Substitutions in a minibinder against a UPF0201 protein

The target was UPF0201 protein DRO66_00175 from a Candidatus Bathyarchaeota archaeon.

Target sequence: MRNIYVNDIQVVVEAEVNPTENLEKVKKAIINIFPTASIDVRLGGRKSLLVATTEGIHGLSEFYSSLRQERILAAARRVFRRGTQGNYITFYLNKQVAYAQHISFCNSFGESPLGPIQVKIRCDDPREVIDWLTKVISRNKKTR

Starting binder sequence: SARETLREYYSNMSKKEQKKFRKYYKEAKKEKDKDKKEDLIEKIADLNQEGADEALGAALEILN

The predicted pose of the binder on its target:
Amino acid sequence: MRNIYVNDIQVVVEAEVNPTENLEKVKKAIINIFPTASIDVRLGGRKSLLVATTEGIHGLSEFYSSLRQERILAAARRVFRRGTQGNYITFYLNKQVAYAQHISFCNSFGESPLGPIQVKIRCDDPREVIDWLTKVISRNKKTR
Amino acid sequence: SARETLREYYSNMSKKEQKKFRKYYKEAKKEKDKDKKEDLIEKIADLNQEGADEALGAALEILN
């Protein structure tokens, strides 16, 4: 019997910080969606890399809520299923949209030369995690 | 109910899209491969952006 609470969920979120970008704004874009994440700044030659990590269902709780607020569960399920390989679910978010506290999926190149936010979820059973993230809960019943 | 949700979703789309809905629904009902069945369910949810999330959930409940 499958239970989301038995998944060993680890979330790694990465985003490049280009020379023309504000580091704190890119951090905010990540934290808007993953507020429990700890961010490590890795300095590079021309670009820095933000690596944010969080764990468990708690680490995904704000993302879970955002998917429902945006009413994009059907699209998200498709993205997650296509991004699943082995024990990982990989997908990409528009960096600017995340800064604005919204969700827009994009490809690995992003929708601009500034690149995307990459999210990688490691878990024991990706199908169970996807079902949980994209489950539609009946809001109410029309009695007439 | 999931049936009521799908009826509302169905009634709110064009006749052209309704024909596609009936095709995908019939195919999904017969399909035994879980991944292929879910692909067909996704096609159902793609027919109309309005109510897509609810339709996905309802179709998964009924067909899966």

All structures and outcomes described here are predictions from a model, and none has been verified by measurement.

The first step, E42D/L56Y in the binder's third and fourth helices, was expected to hurt. Neither the start nor the variant could be placed reliably on the target, so contacts offered no explanation.

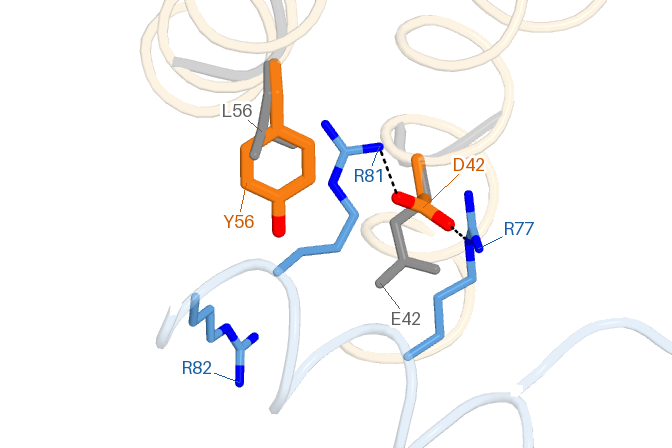
E42D/L56Y near target R77, R81 and R82, with the old binder laid onto the new pose, old side chains gray, new ones orange and target residues blue. Throughout, dashed lines are the polar contacts of just the one model drawn; the text counts only contacts that most of the models share.

With G51K, in a binder loop, computed binding went down. The binding position was still uncertain, and the starting design was kept.

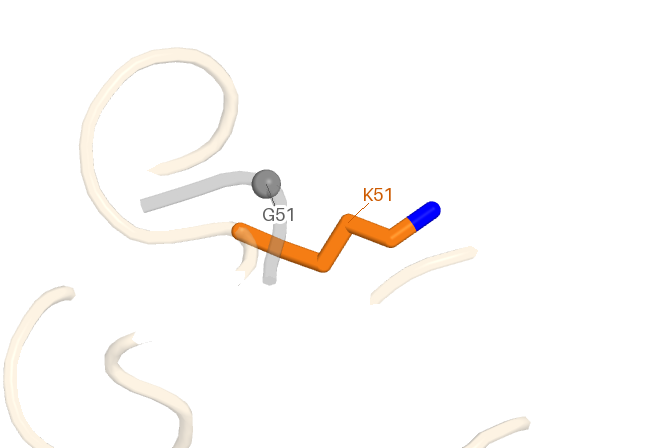
G51K, with no target residue close enough to draw.

K34R/D46E, in the third helix, was predicted to stabilize the complex and became the best design so far. The binder now had a defined position, with R34 against target R127 despite their like charges, and E46 packed on target R78 in a salt bridge. Glutamate's extra reach may have allowed that pairing, although D46E was not tested alone.

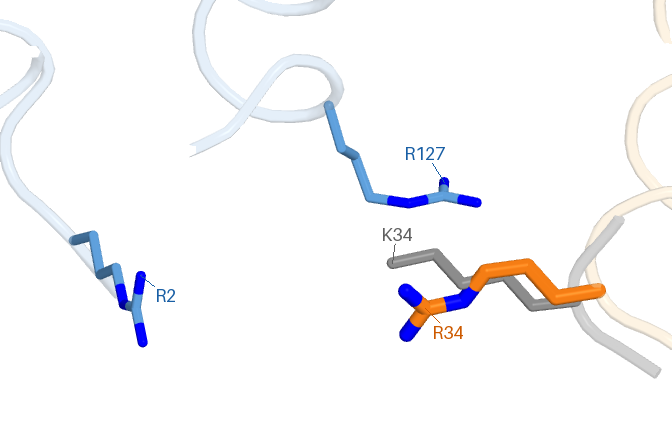
K34R with target R2 and R127.

L60Y, in the fourth helix, was predicted to weaken binding and was dropped. The leucine had rested against target R77, and with tyrosine the docking became uncertain. The larger ring may not have fitted this arrangement of the interface.

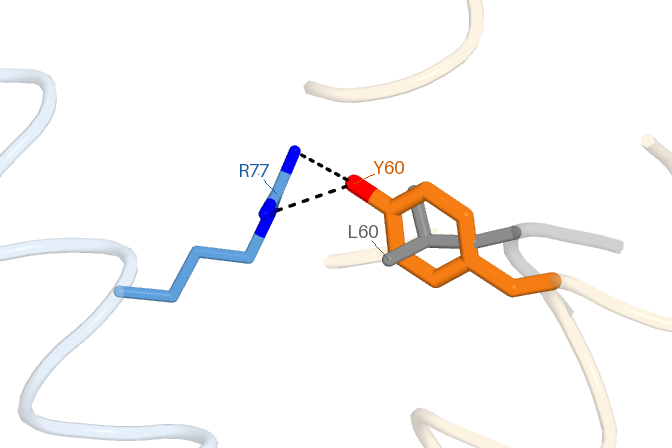
L60Y with target R77.

After E42Y/L56F, computed binding fell sharply. Binder E42 had lain against target R78 and R81, forming a salt bridge with R81, while binder L56 had packed on target A74 and R77. No reliable complex remained, perhaps because of the lost charge, the added bulk or both.

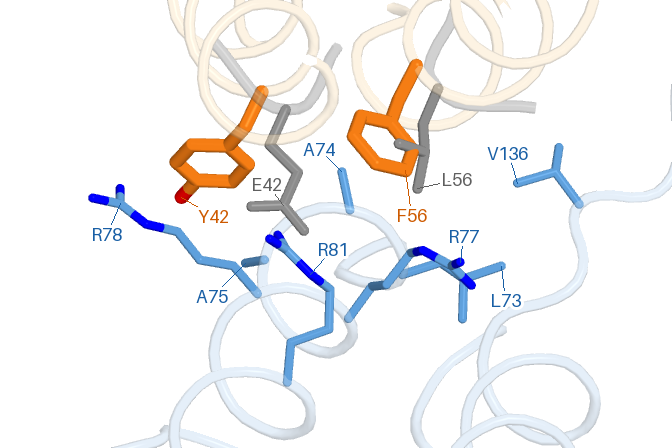
E42Y/L56F with target L73, A74, A75, R77, R78, R81 and V136.

E42Y/D53S was also expected to hurt badly. Besides the contacts of E42, it gave up those of D53 in the fourth helix, which had packed on target R71, I72 and L73 and hydrogen-bonded to the backbone of L73 and A74. Removing acids that faced an arginine-rich surface plausibly explained why the binder lost its defined position.

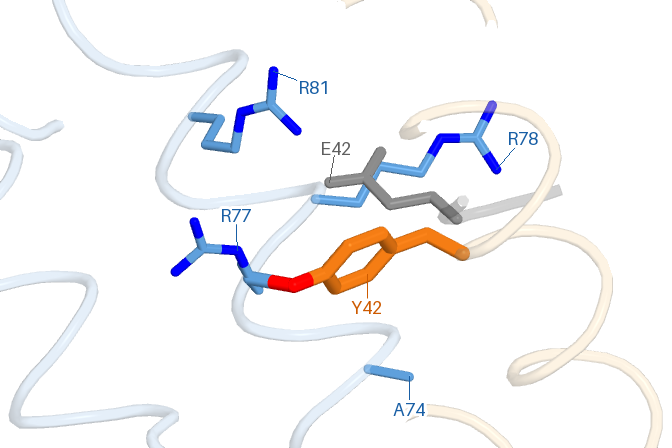
E42Y with target A74, R77, R78 and R81.

The binder carrying K43D, in the third helix, was predicted to bind more tightly and was carried forward. The lysine had made no lasting contact, whereas the aspartate formed a salt bridge with target R78. Binder E42 also gained salt bridges with target R77 and R78. Reversing the charge probably suited this strongly positive patch.

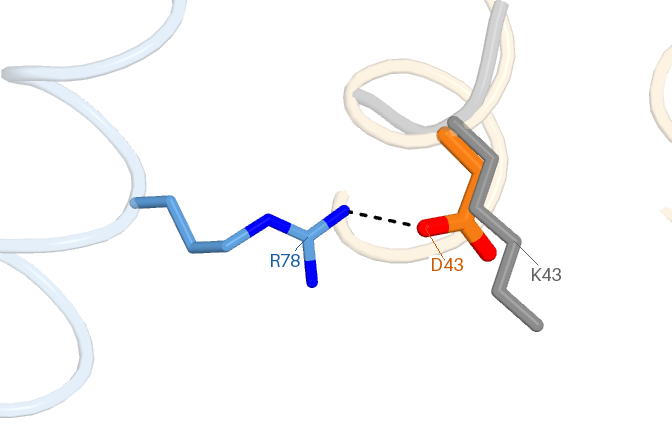
K43D with target R78.

E38D/D53K/L56G/L60V was predicted to destabilize the complex severely. Binder E38 had formed salt bridges with target R77, R81 and R127, D53 had held the target backbone from I72 to A74, and both leucines had packed on target R77. The variant could not be docked with confidence. A lysine facing arginines and the loss of nonpolar surface were plausible causes, but could not be separated.

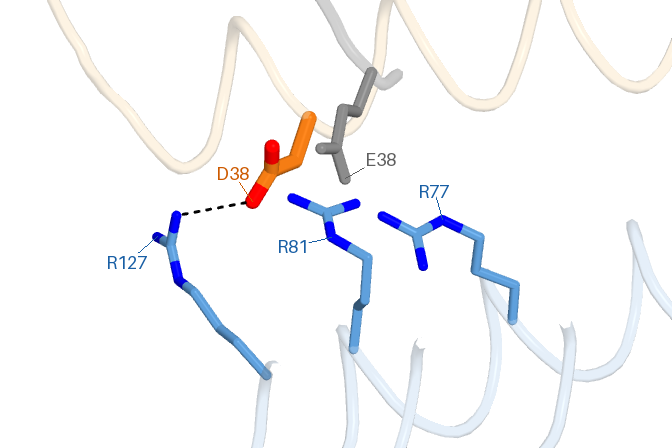
E38D with target R77, R81 and R127.

R34K, which restored the starting residue, lowered computed binding, so the arginine stayed. Both side chains packed on target R127 with like charges close together, leaving the difference unexplained by contacts. Arginines can stack their flat guanidinium groups, which may have made the pairing more tolerable.

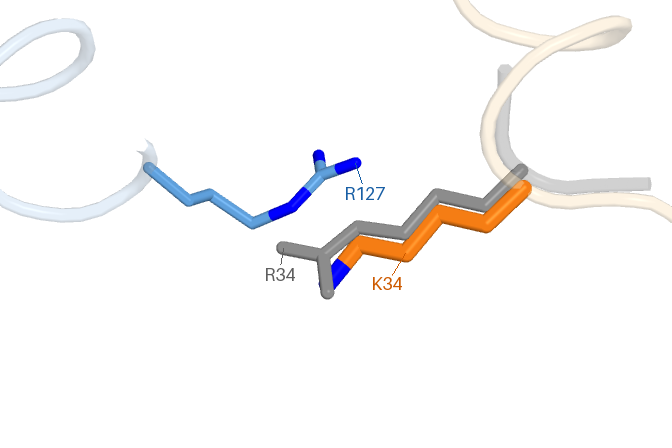
R34K with target R127.

T5E, in the first helix, left computed binding essentially unchanged and was not kept. The threonine had only grazed target N140, and the glutamate found no regular partner, suggesting a position peripheral to the interface.

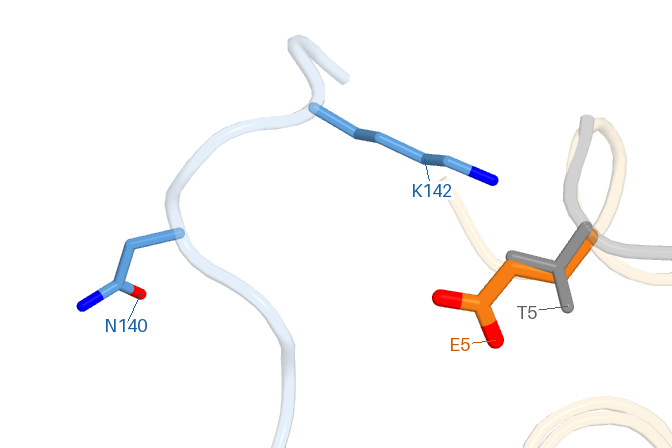
T5E with target N140 and K142.

D35E/E38D/A52G/L60Y was expected to help and became the best design so far. In the third helix, E35 kept the salt bridge and backbone hydrogen bond with target R81. The shorter D38 lost target R77 but still paired with R81 and R127, and now packed on R81. In the fourth helix, G52 gave up a faint contact with target A74, while Y60 hydrogen-bonded to target R77 and packed on R77 and V136.

The binder also shifted. Its E46 gained packing on target A74 and A75, and its L56 on target L73, while R34 no longer packed on target R127 and D53 kept its backbone hydrogen bond only to target L73. L60Y alone had been predicted to hurt, so the ring may have needed this altered setting, though no single substitution could be credited.

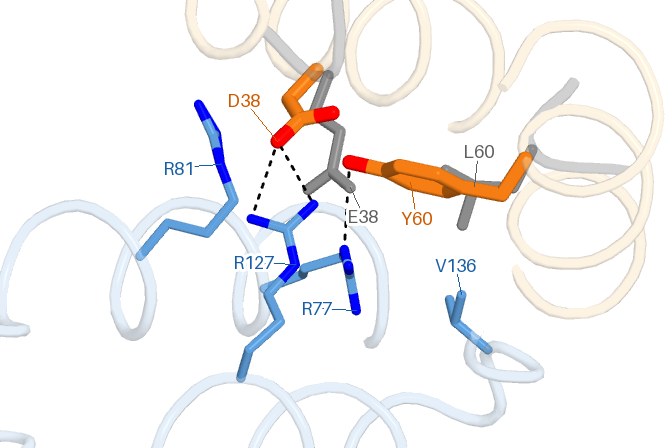
E38D/L60Y with target R77, R81, R127 and V136.

With E46Q/L56E, computed binding dropped steeply, and the model no longer settled on a complex. Binder E46 had formed a salt bridge with target R78, which neutral glutamine cannot do. Binder L56 had nestled against target L73, A74, R77 and V136, a largely nonpolar patch where a carboxylate would probably be costly to bury.

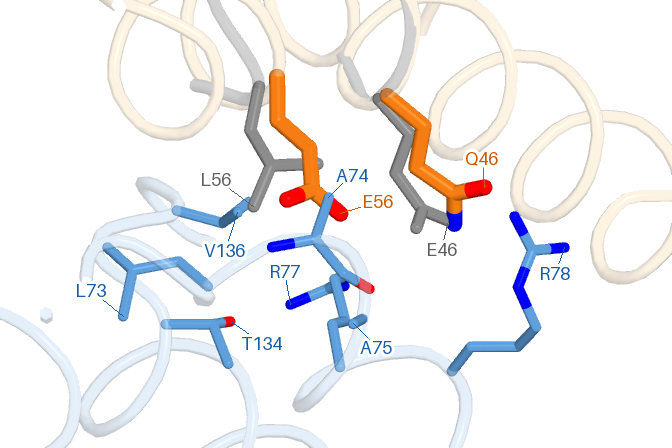
E46Q/L56E laid onto the earlier pose, with target L73, A74, A75, R77, R78, T134 and V136.

The D38S/D53R variant was predicted to bind far more weakly, and its placement was unreliable. Serine could not reproduce the salt bridges from binder D38 to target R81 and R127. Arginine at binder position 53 probably put a long, positive side chain where aspartate had fitted beside target R71 and the L73 backbone.

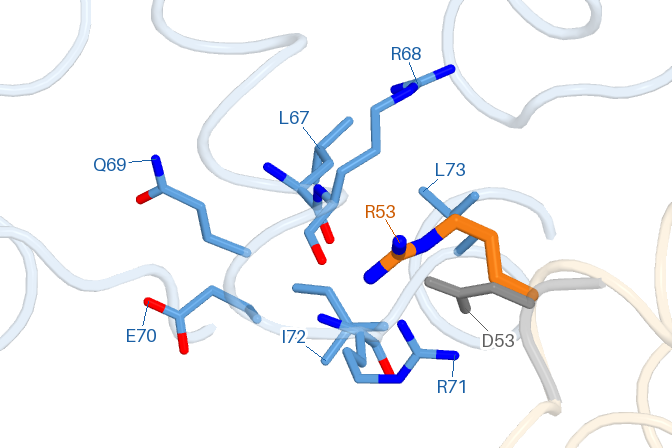
D53R laid onto the earlier pose, with target L67 through L73.

E42A/E54Q was expected to hurt greatly, although the binder stayed docked. E42 had packed among target R77, R78 and R81, with salt bridges to R77 and R81, but alanine only brushed A74 and R78. In the fourth helix, Q54 lost the glutamate's salt bridge with target R71, and binder E46 also slipped off target A74. New salt bridges from binder D38 to target R77 and binder E50 to target R71 apparently did not compensate.

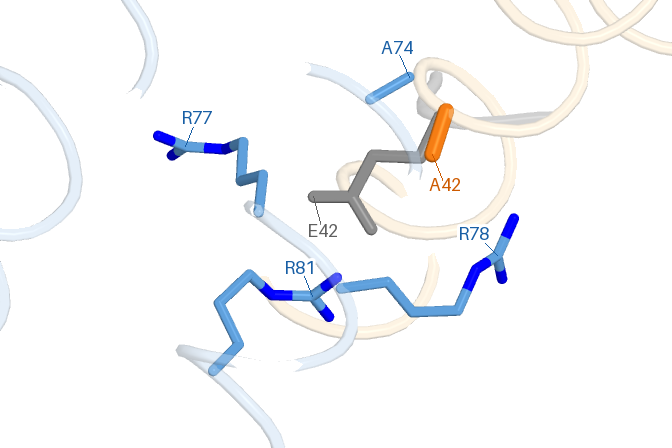
E42A with target A74, R77, R78 and R81.

D38Q/D39W/D43Y/D53F was predicted to destabilize the complex heavily, leaving no trustworthy arrangement. Binder D39 had formed salt bridges with target R78, R81 and R82, D38 with R81 and R127, and D43 with R78, while D53 had bonded to the target backbone. Neutral, mostly bulky replacements probably left this cluster of arginines without countercharges.

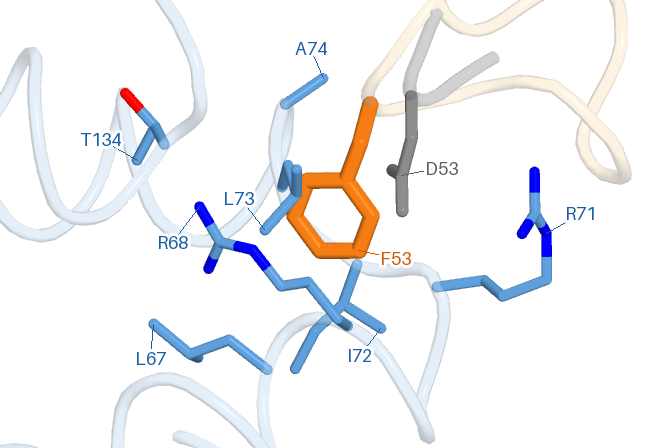
D53F laid onto the earlier pose, with target L67, R68, R71, I72, L73, A74 and T134.

G51K, now made on the best design so far, had little effect on computed binding and was not retained. The glycine had only skimmed target R71, and the lysine made no consistent contact. Binder E54 lost its salt bridge with target R71, which suggested that this pairing was dispensable.

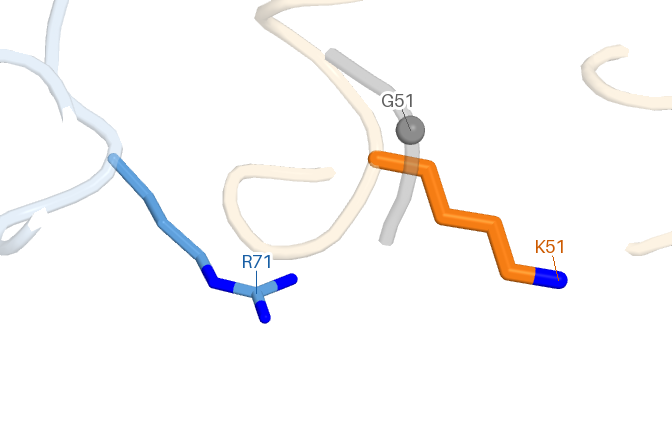
G51K with target R71.

With E54D/N64Y, computed binding went up, and both substitutions were carried forward. Binder position 54 switched its salt bridge from target R71 to K135, and binder E50 paired with R71 in the resulting complex. At the binder's C-terminus, Y64 lost the asparagine's backbone hydrogen bond to target R139 and gained no stable contact. The rearranged charge pairs may have contributed, but neither substitution was tested alone.

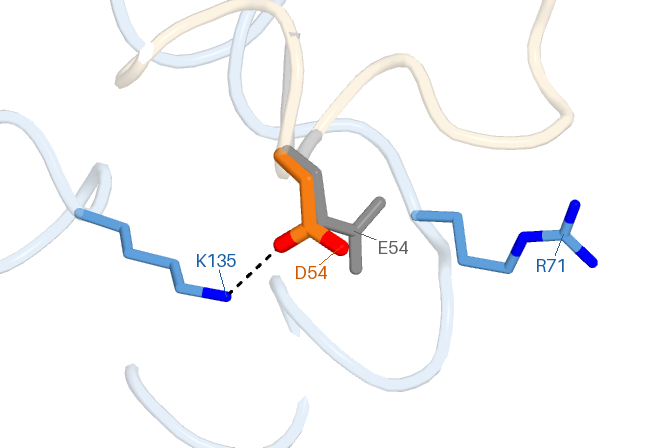
E54D with target R71 and K135.

E35L/E42K was expected to hurt severely and was discarded. Leucine could not keep the salt bridge from binder E35 to target R81, and lysine brought a positive charge to where E42 had paired with target R77, R78 and R81. Repulsion there may explain why the docking became uncertain.

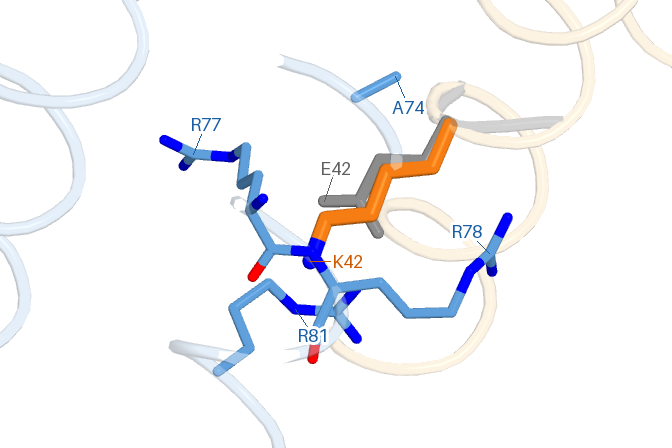
E42K laid onto the earlier pose, with target A74, R77, R78 and R81.

The best design overall carried K34R/D35E/E38D/K43D/D46E/A52G/E54D/L60Y/N64Y. It had a confidently modelled interface and was predicted to bind far more tightly than the start.

Final binder sequence: SARETLREYYSNMSKKEQKKFRKYYKEAKKEKDREKKDDLIEDIAELNQEGGDDALGAAYEILY

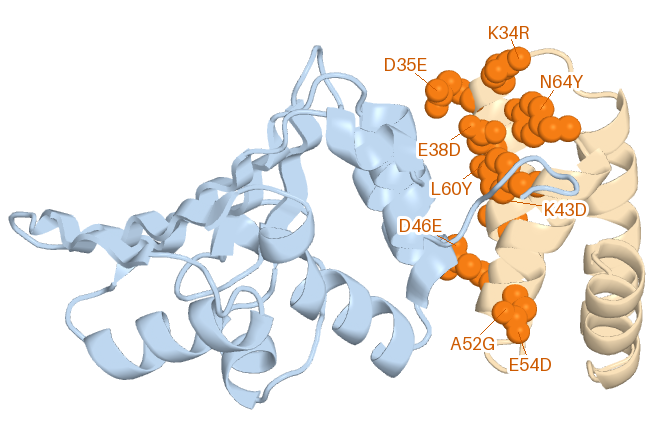
The final complex, with the target pale blue, the binder pale orange and side chains that differ from the start as orange spheres.

The predictions favored an acidic face on the binder's third helix, with E35, D38, D39, E42, D43 and E46 meeting target R77, R78, R81, R82 and R127. Glutamate at position 42 lay at the centre, and every variant that replaced it was predicted to bind more weakly, though each carried another substitution. Binder position 34 was an exception to the acidic pattern, with arginine preferred to lysine.

Further along the binder, Q49 and D53 supplied hydrogen bonds to the target backbone at E70 and L73, while E50 and D54 supplied negative charge for target R71 and K135. The model favored leucine at binder position 56 against target L73, A74 and V136, and tyrosine at 60 against target R77 and V136, the latter only alongside other substitutions. It disfavored variants that made the central acids neutral or positive, replaced D53, or put an aromatic residue, a charge or glycine in place of L56.